Target, a TOPRIM domain protein from Parvarchaeum: MNRKCLGEIVKDIRNNSQDSVIIVEGKRDKNALRNVGISCPSIIQVSYKNNNQIYNEVLSYNREKVILMYDNDRTGETKYFKLKRFFEGLGMNLLDYRRALKNAGITYIEEIDDHLAH

Starting design, a 92-residue minibinder: NEEEEELEFAIELMFVRFLLKLKKEFKRRLKEEGFSEEEIDEYTHEFMKSIPLPEDVRQFKSLDEVVAYLAKKAPEEEKKMKEMIEKFKKEQ

Structure prediction before any mutation:
Amino acid sequence: MNRKCLGEIVKDIRNNSQDSVIIVEGKRDKNALRNVGISCPSIIQVSYKNNNQIYNEVLSYNREKVILMYDNDRTGETKYFKLKRFFEGLGMNLLDYRRALKNAGITYIEEIDDHLAH
Amino acid sequence: NEEEEELEFAIELMFVRFLLKLKKEFKRRLKEEGFSEEEIDEYTHEFMKSIPLPEDVRQFKSLDEVVAYLAKKAPEEEKKMKEMIEKFKKEQ
Repeated sequence: MNRKCLGEIVKDIRNNSQDSVIIVEGKRDKNALRNVGISCPSIIQVSYKNNNQIYNEVLSYNREKVILMYDNDRTGETKYFKLKRFFEGLGMNLLDYRRALKNAGITYIEEIDDHLAH
Repeated sequence: NEEEEELEFAIELMFVRFLLKLKKEFKRRLKEEGFSEEEIDEYTHEFMKSIPLPEDVRQFKSLDEVVAYLAKKAPEEEKKMKEMIEKFKKEQ
């Protein structure tokens, strides 16, 4: 572990989730977050959506913060940086947990609940 | 290529700016009608999700095509906005 344990990272995400839009790739990611107490109504799944649909769904909530919860693999990284460029261009506050999660041993978001339980 | 990617990005920004204008106007009208903040959040969410969006922005070959598309789209969404607010008022 480099800086924070997984439990501390999850607690920080949970605290910020109350006034954020959380973007996940799929249903399993969403369920894993819910299993660790991150269950705000503004968790958006992006699988099978184009960028405009994602942007509109984000805008449908009255939140100014965005948390991008993408897998730490090549495909997830590419999607992450495109959305980051766009939301930062709109002046939204992007909370970045990618490096912290990677350093805590998380490659796939859907595995967070299993890793935390041990 | 880079030119196509920059065109797509510009088009996406135009759509988001259009959506933000609709969102702001919808919320303003709900406030005028006296809806609570919780109702405004819920009804704004419903309105925004009702807006049909093109599946692929690569169908647009220029920004002029997007301008024409949005000019046609704006009155349609204006009418829907009025209809949805009337619906929400009746549910009170």

The site lay on two helical stretches of the target and their adjoining loops. One part, from Asn50 to Asn62, was largely polar apart from Tyr55, Leu59 and Tyr61. The other placed hydrophobic Phe86 and Leu90 beside the positive charge of Arg85. The binder's first helix crossed both parts, while its second helix and the following loop met the more polar one.

All structures and outcomes here were computed, so a design's standing reflects its predicted interface and not a measured affinity. Each round altered the best design so far, called the template, and was compared with it.

## Round 1: p.Phe15Ile

The change p.Phe15Ile, in the binder's first helix, came out ahead in the prediction and became the template. Both the aromatic ring and the smaller, branched isoleucine rested against target Asn52, and binder Leu19 lost its contact with target Leu59. A compact side chain may have fitted better beside the asparagine, but the contacts did not explain the gain.

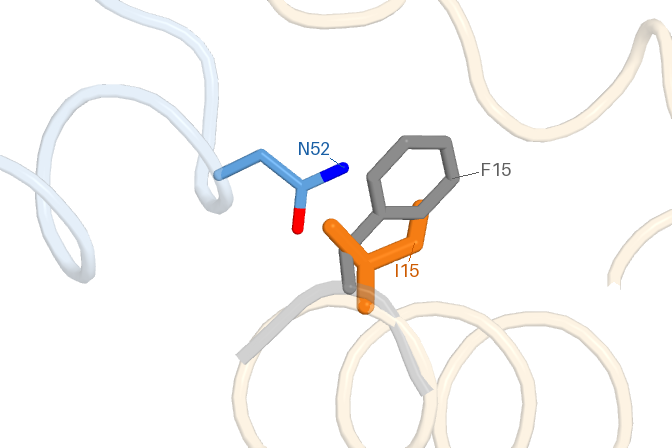
The change p.Phe15Ile beside target Asn52, with the old side chain in gray, the new one in orange and the target in blue. The close-ups each come from a single predicted structure, whose polar contacts are dashed; a bond that most other predictions lack is treated as absent in the text.

## Round 2: p.Phe9Met

With p.Phe9Met, also in the first helix, the design fell behind, and phenylalanine stayed. Its ring had lain against target Arg85 and Phe86. Methionine reached only Arg85, and the salt bridge from binder Glu6 to that arginine disappeared. A flat ring probably suited the neighboring aromatic and guanidinium groups better than a flexible chain did.

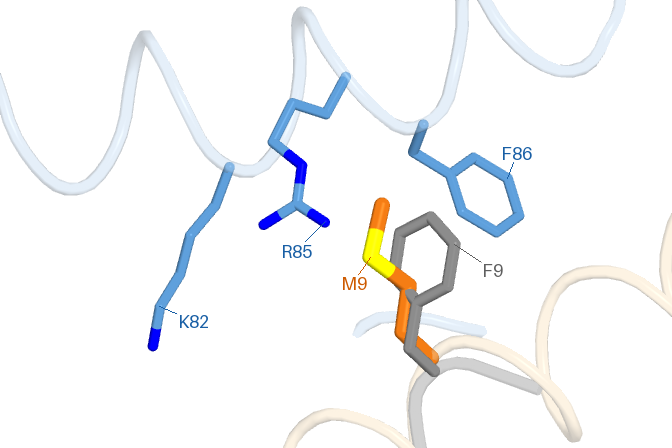
The change p.Phe9Met with target Lys82, Arg85 and Phe86.

## Round 3: p.Lys49Met

The prediction put p.Lys49Met ahead, and this second-helix change was carried forward. Lysine had only grazed target Asn56 and Ser60, whereas methionine settled against Glu57 and Ser60. Even polar residues offer carbon atoms to pack against, and a long, uncharged side chain seemed to use them well.

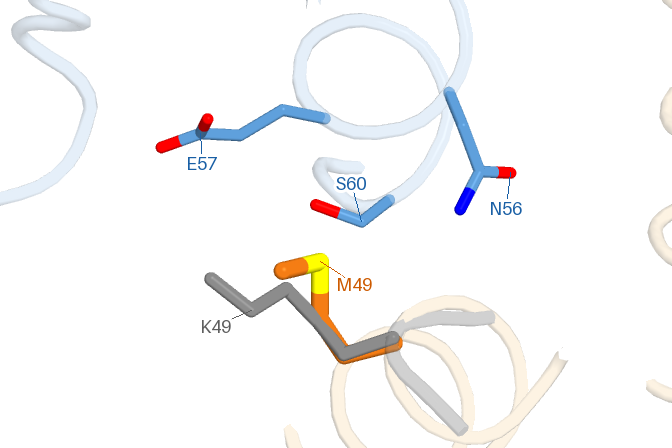
The change p.Lys49Met with target Asn56, Glu57 and Ser60.

## Round 4: p.Met49Gln

At the same position, p.Met49Gln came out behind, so methionine remained. Glutamine kept the packing with target Ser60 and added a hydrogen bond to it, but gave up Glu57. A surface hydrogen bond competes with water, which may be why it did not repay the lost packing.

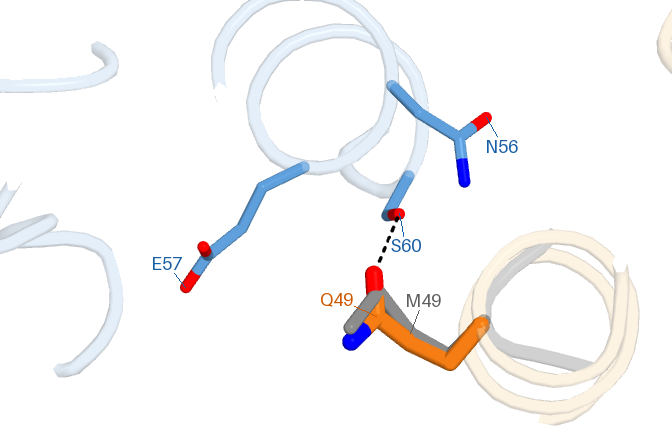
The change p.Met49Gln near target Asn56, Glu57 and Ser60.

## Round 5: p.Glu12Asp

Shortening a first-helix acid through p.Glu12Asp left the design about level with the template, which was retained. Glutamate had hydrogen-bonded to target Asn51 and lain against Asn51 and Tyr55. Aspartate bonded to Asn52 instead and touched Tyr55 and Phe86, apparently an even trade.

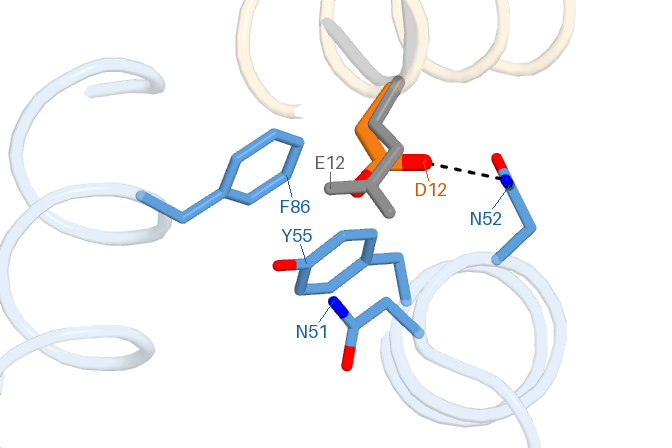
The change p.Glu12Asp among target Asn51, Asn52, Tyr55 and Phe86.

## Round 6: p.Lys27His

Further along the first helix, p.Lys27His made little difference to the prediction and was not kept. Lysine had both packed against target Asn62 and hydrogen-bonded to it, while histidine hardly reached it. Binder Met48 gained contact with target Leu59. Either that compensated, or the bond to the loop asparagine was worth little.

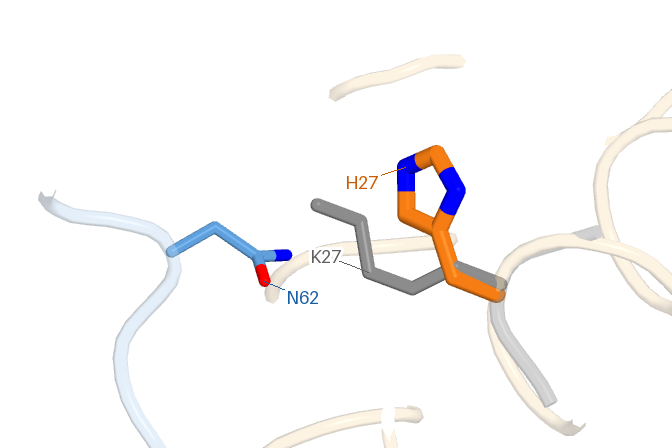
The change p.Lys27His beside target Asn62.

## Round 7: p.Met48His

The second-helix change p.Met48His came out far behind and was discarded. Methionine had rested on target Ser60, with its backbone hydrogen-bonded to Asn56. Histidine bonded to Asn56, including its backbone, and touched Leu59 and Ser60.

Contacts along the first helix shifted too. Binder Leu13 and Arg17 reached target Gly89, and binder Val16 reached target Leu59, but binder Glu12 and Ile15 let go of target Asn51 and Asn52, respectively. Accommodating a rigid, polar ring may have reseated the binder at a cost that the new contacts could not cover.

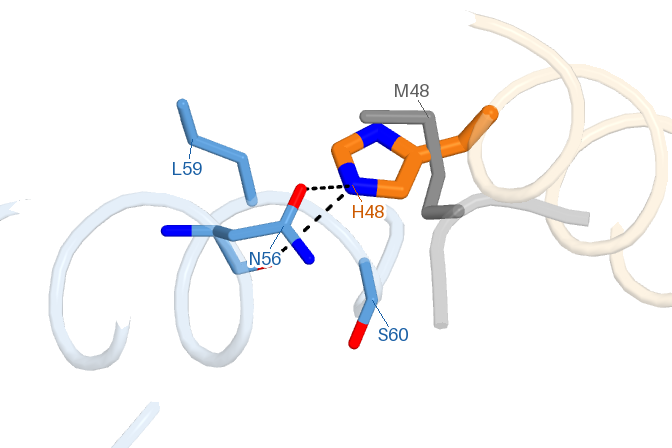
The change p.Met48His with target Asn56, Leu59 and Ser60.

## Round 8: p.His45Ser

With p.His45Ser, a turn earlier in the second helix, the prediction dropped far behind, and histidine was retained. Its ring had hydrogen-bonded to target Ser60 while lying against Ser60 and Tyr61. Serine kept only the packing with Ser60. Binder Lys27 also lost its packing with target Asn62, although binder Glu12 gained a hydrogen bond to target Tyr55. Serine was probably too short to replace a ring that supplied both surface and a polar partner.

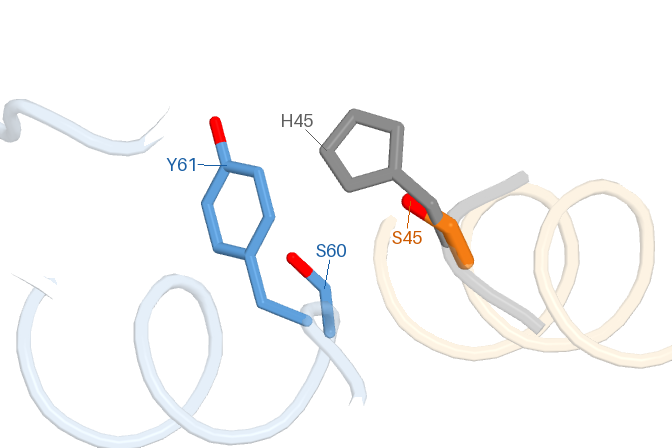
The change p.His45Ser with target Ser60 and Tyr61.

## Round 9: p.Leu53Met

In the binder loop after the second helix, p.Leu53Met finished roughly even, leaving the template unchanged. Leucine and methionine each lay against target Asn52, Gln53 and Asn56. Their similar size and nonpolar character seemed to make them interchangeable here.

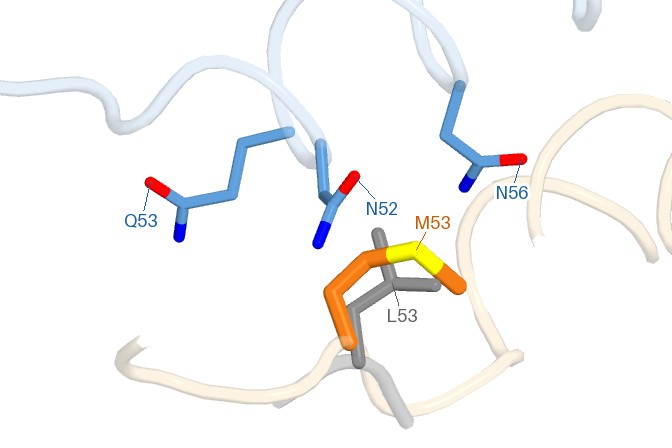
The change p.Leu53Met with target Asn52, Gln53 and Asn56.

## Round 10: p.Asp41Ser

The second-helix change p.Asp41Ser came out neither ahead nor behind and was not adopted. Aspartate had touched and hydrogen-bonded to target Asn62. Serine made no lasting contact, and binder Lys27 stopped packing against that asparagine too. As in round 6, the hold on Asn62 appeared to matter little.

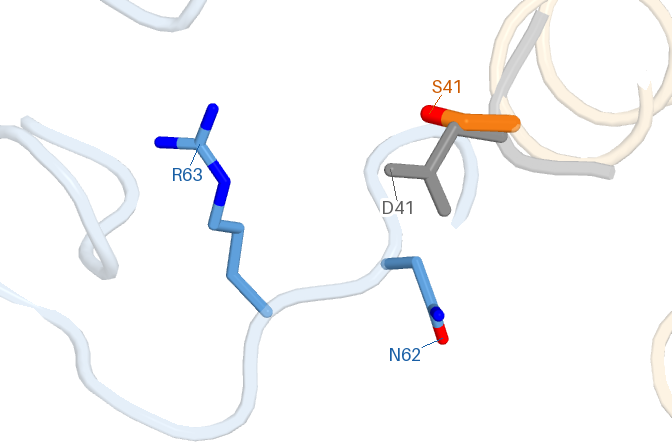
The change p.Asp41Ser near target Asn62 and Arg63.

## Round 11: p.Glu6Leu + p.Met49Thr

Together, p.Glu6Leu + p.Met49Thr came out behind, and neither was kept. In the first helix, leucine could not replace the salt bridge from Glu6 to target Arg85, and binder Phe9 lost that arginine as well. In the second, the shorter threonine merely brushed target Asn56 and Ser60, where methionine had covered Glu57 and Ser60. Either loss could have caused the setback, and the pairing did not separate them.

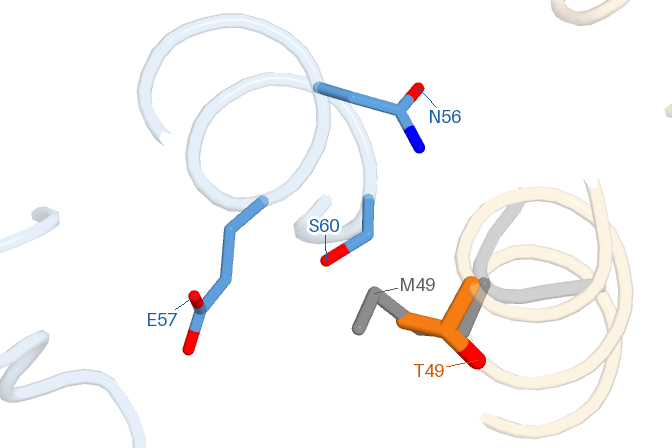
The change p.Met49Thr with target Asn56, Glu57 and Ser60.

## Round 12: p.Ile15Ser + p.Ile40Tyr

The prediction placed p.Ile15Ser + p.Ile40Tyr far behind, so the template stood. Serine lost the contact that Ile15 had made with target Asn52. At position 40, in the second helix, tyrosine only skimmed target Asn62, as isoleucine had.

Elsewhere, binder Glu12 exchanged packing with target Asn51 for a hydrogen bond to Tyr55. Binder Val16 reached target Leu59, and binder Arg17 bonded to the backbone of target Gly89. Lost packing around Asn51 and Asn52 was a plausible cause, echoing round 7, but an effect of the bulky tyrosine could not be excluded.

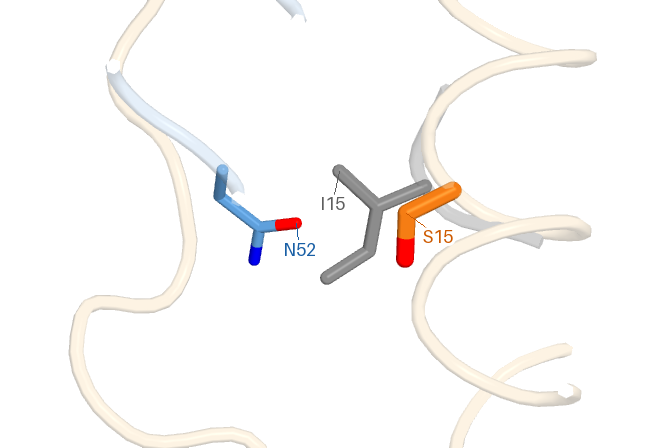
The change p.Ile15Ser beside target Asn52.

## Round 13: p.Leu13Met

In the first helix, p.Leu13Met moved the design ahead and joined the template. Leucine had touched only target Phe86, while methionine extended across Phe86, Gly89 and Leu90. Glycine has no side chain, so it leaves a hollow on a helix that the longer, unbranched methionine probably filled. Binder Arg17 also gained a hydrogen bond to the backbone of target Gly89, and binder Glu12 and Met48 picked up target Phe86 and Leu59, respectively.

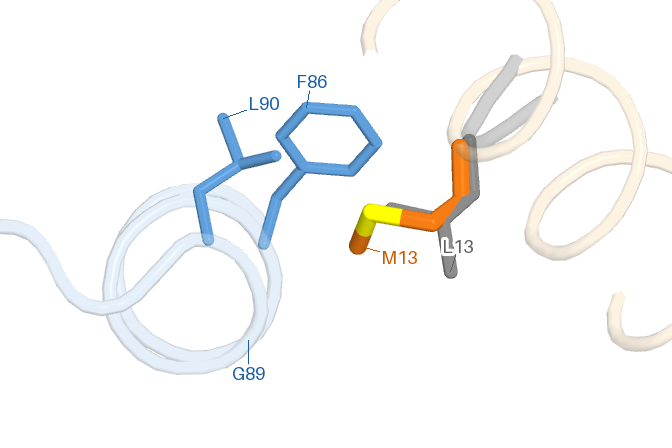
The change p.Leu13Met with target Phe86, Gly89 and Leu90.

## Round 14: p.Ile85Leu

The prediction was essentially unmoved by p.Ile85Leu, which was not carried forward. This position lay in the binder's third helix, and neither side chain had a sustained contact with the target. Exchanging similar hydrophobic residues away from the site would be expected to do little.

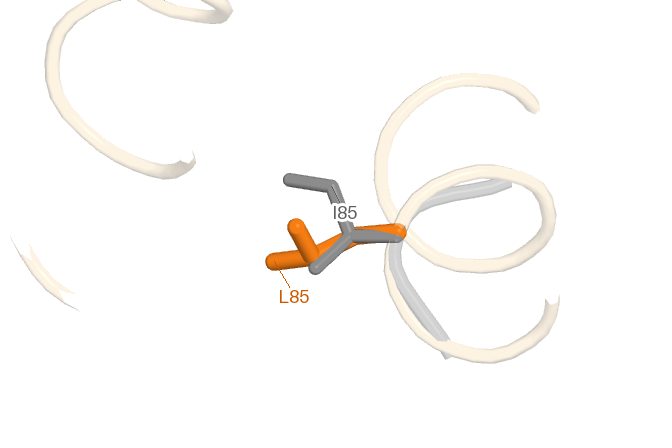
The change p.Ile85Leu, with no target residue near enough to be drawn.

## Round 15: p.Leu19Ala

Trimming a first-helix side chain with p.Leu19Ala put the design behind, and leucine stayed. It had pressed against target Asn56, which alanine scarcely reached. Binder Leu53 also lost contact with target Gln53, suggesting that the bulk of Leu19 both covered the target and supported the binder's loop.

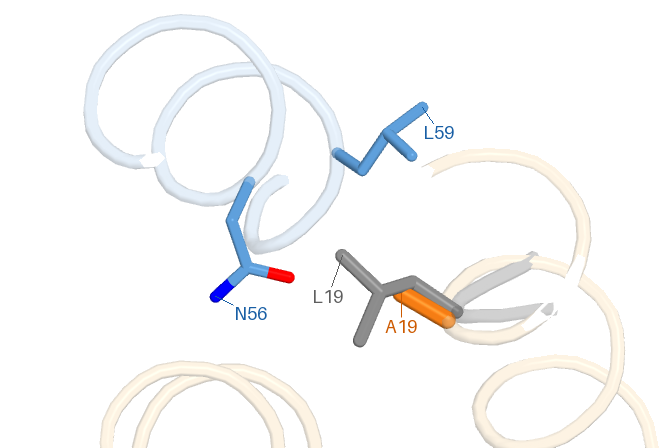
The change p.Leu19Ala with target Asn56 and Leu59.

## Round 16: p.Leu53Phe

The loop change p.Leu53Phe came out behind in the prediction and was dropped. Phenylalanine met target Asn52, Gln53 and Asn56, just as leucine had. The backbone of binder Pro54 gained a hydrogen bond to target Asn52, but binder Ile15 lost its contact with that residue. Since methionine had been tolerated, the broad, rigid ring may have crowded this corner.

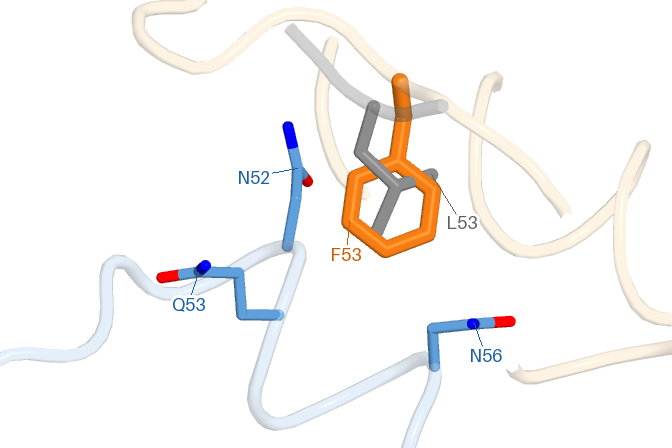
The change p.Leu53Phe with target Asn52, Gln53 and Asn56.

## Round 17: p.Val16Ala + p.Lys27Arg

The first-helix pair p.Val16Ala + p.Lys27Arg came out ahead and became the template. Alanine kept valine's contacts with target Tyr55, Phe86 and Leu90, while arginine lay against target Asn62 without lysine's hydrogen bond. Binder Glu12 left target Tyr55 and gained packing and a backbone hydrogen bond with target Asn52, which binder Leu53 no longer touched. The smaller alanine may have let the helix sit closer, but neither change was tried alone, so the gain belonged to the pair.

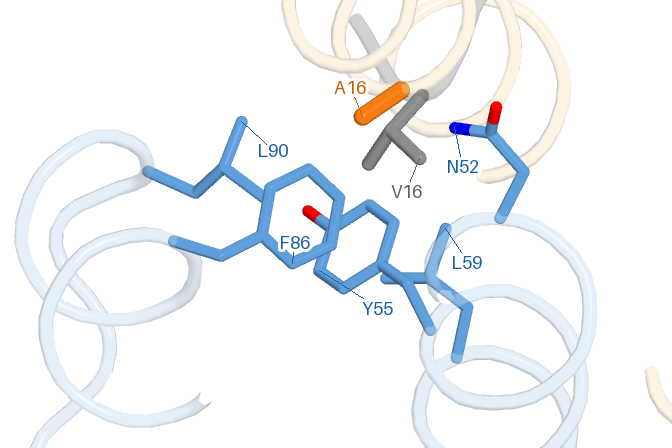
The change p.Val16Ala among target Asn52, Tyr55, Leu59, Phe86 and Leu90.

## The resulting design

The best design overall came from round 17: NEEEEELEFAIEMMIARFLLKLKKEFRRRLKEEGFSEEEIDEYTHEFMMSIPLPEDVRQFKSLDEVVAYLAKKAPEEEKKMKEMIEKFKKEQ

It carried p.Leu13Met + p.Phe15Ile + p.Val16Ala + p.Lys27Arg + p.Lys49Met and came out far ahead of the starting design, with a confidently predicted interface.

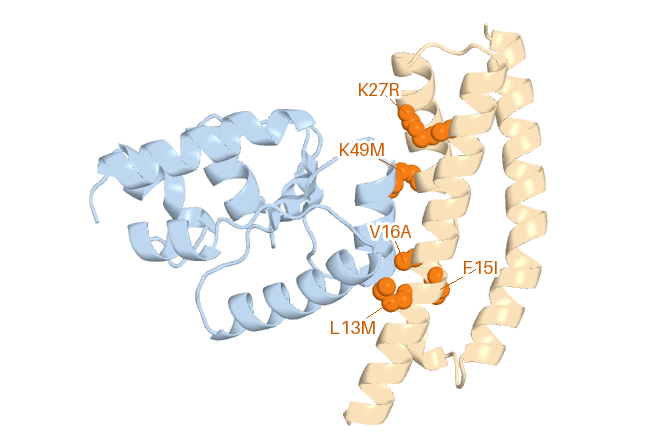
The final complex, with the target in pale blue, the binder in pale orange and the side chains that differ from the start as orange spheres.

## What the predictions favored

Over the target patch formed by Tyr55, Phe86, Gly89 and Leu90, the predictions favored closely fitted nonpolar side chains: an aromatic ring at binder position 9, methionine at 13 and a small residue at 16, though alanine there was tested only alongside Arg27. Binder Glu6 kept its salt bridge to target Arg85, and both designs that lost it fell behind, each with other losses too.

The target's polar stretch also rewarded packing. The predictions preferred isoleucine at binder position 15, leucine at 19, methionine at 48 and 49, and leucine or methionine at 53. Binder His45, against target Ser60 and Tyr61, was the polar side chain with the clearest role. Either acid served at position 12, and individual hydrogen bonds to target Asn62 appeared dispensable.

The changes to avoid were shrinking binder positions 19 or 45, removing the ring at 9, and placing histidine at 48, glutamine at 49 or phenylalanine at 53. Extra hydrogen bonds did not reliably help, and every design that separated binder position 15 from target Asn52 came out behind in the prediction, whatever it gained elsewhere.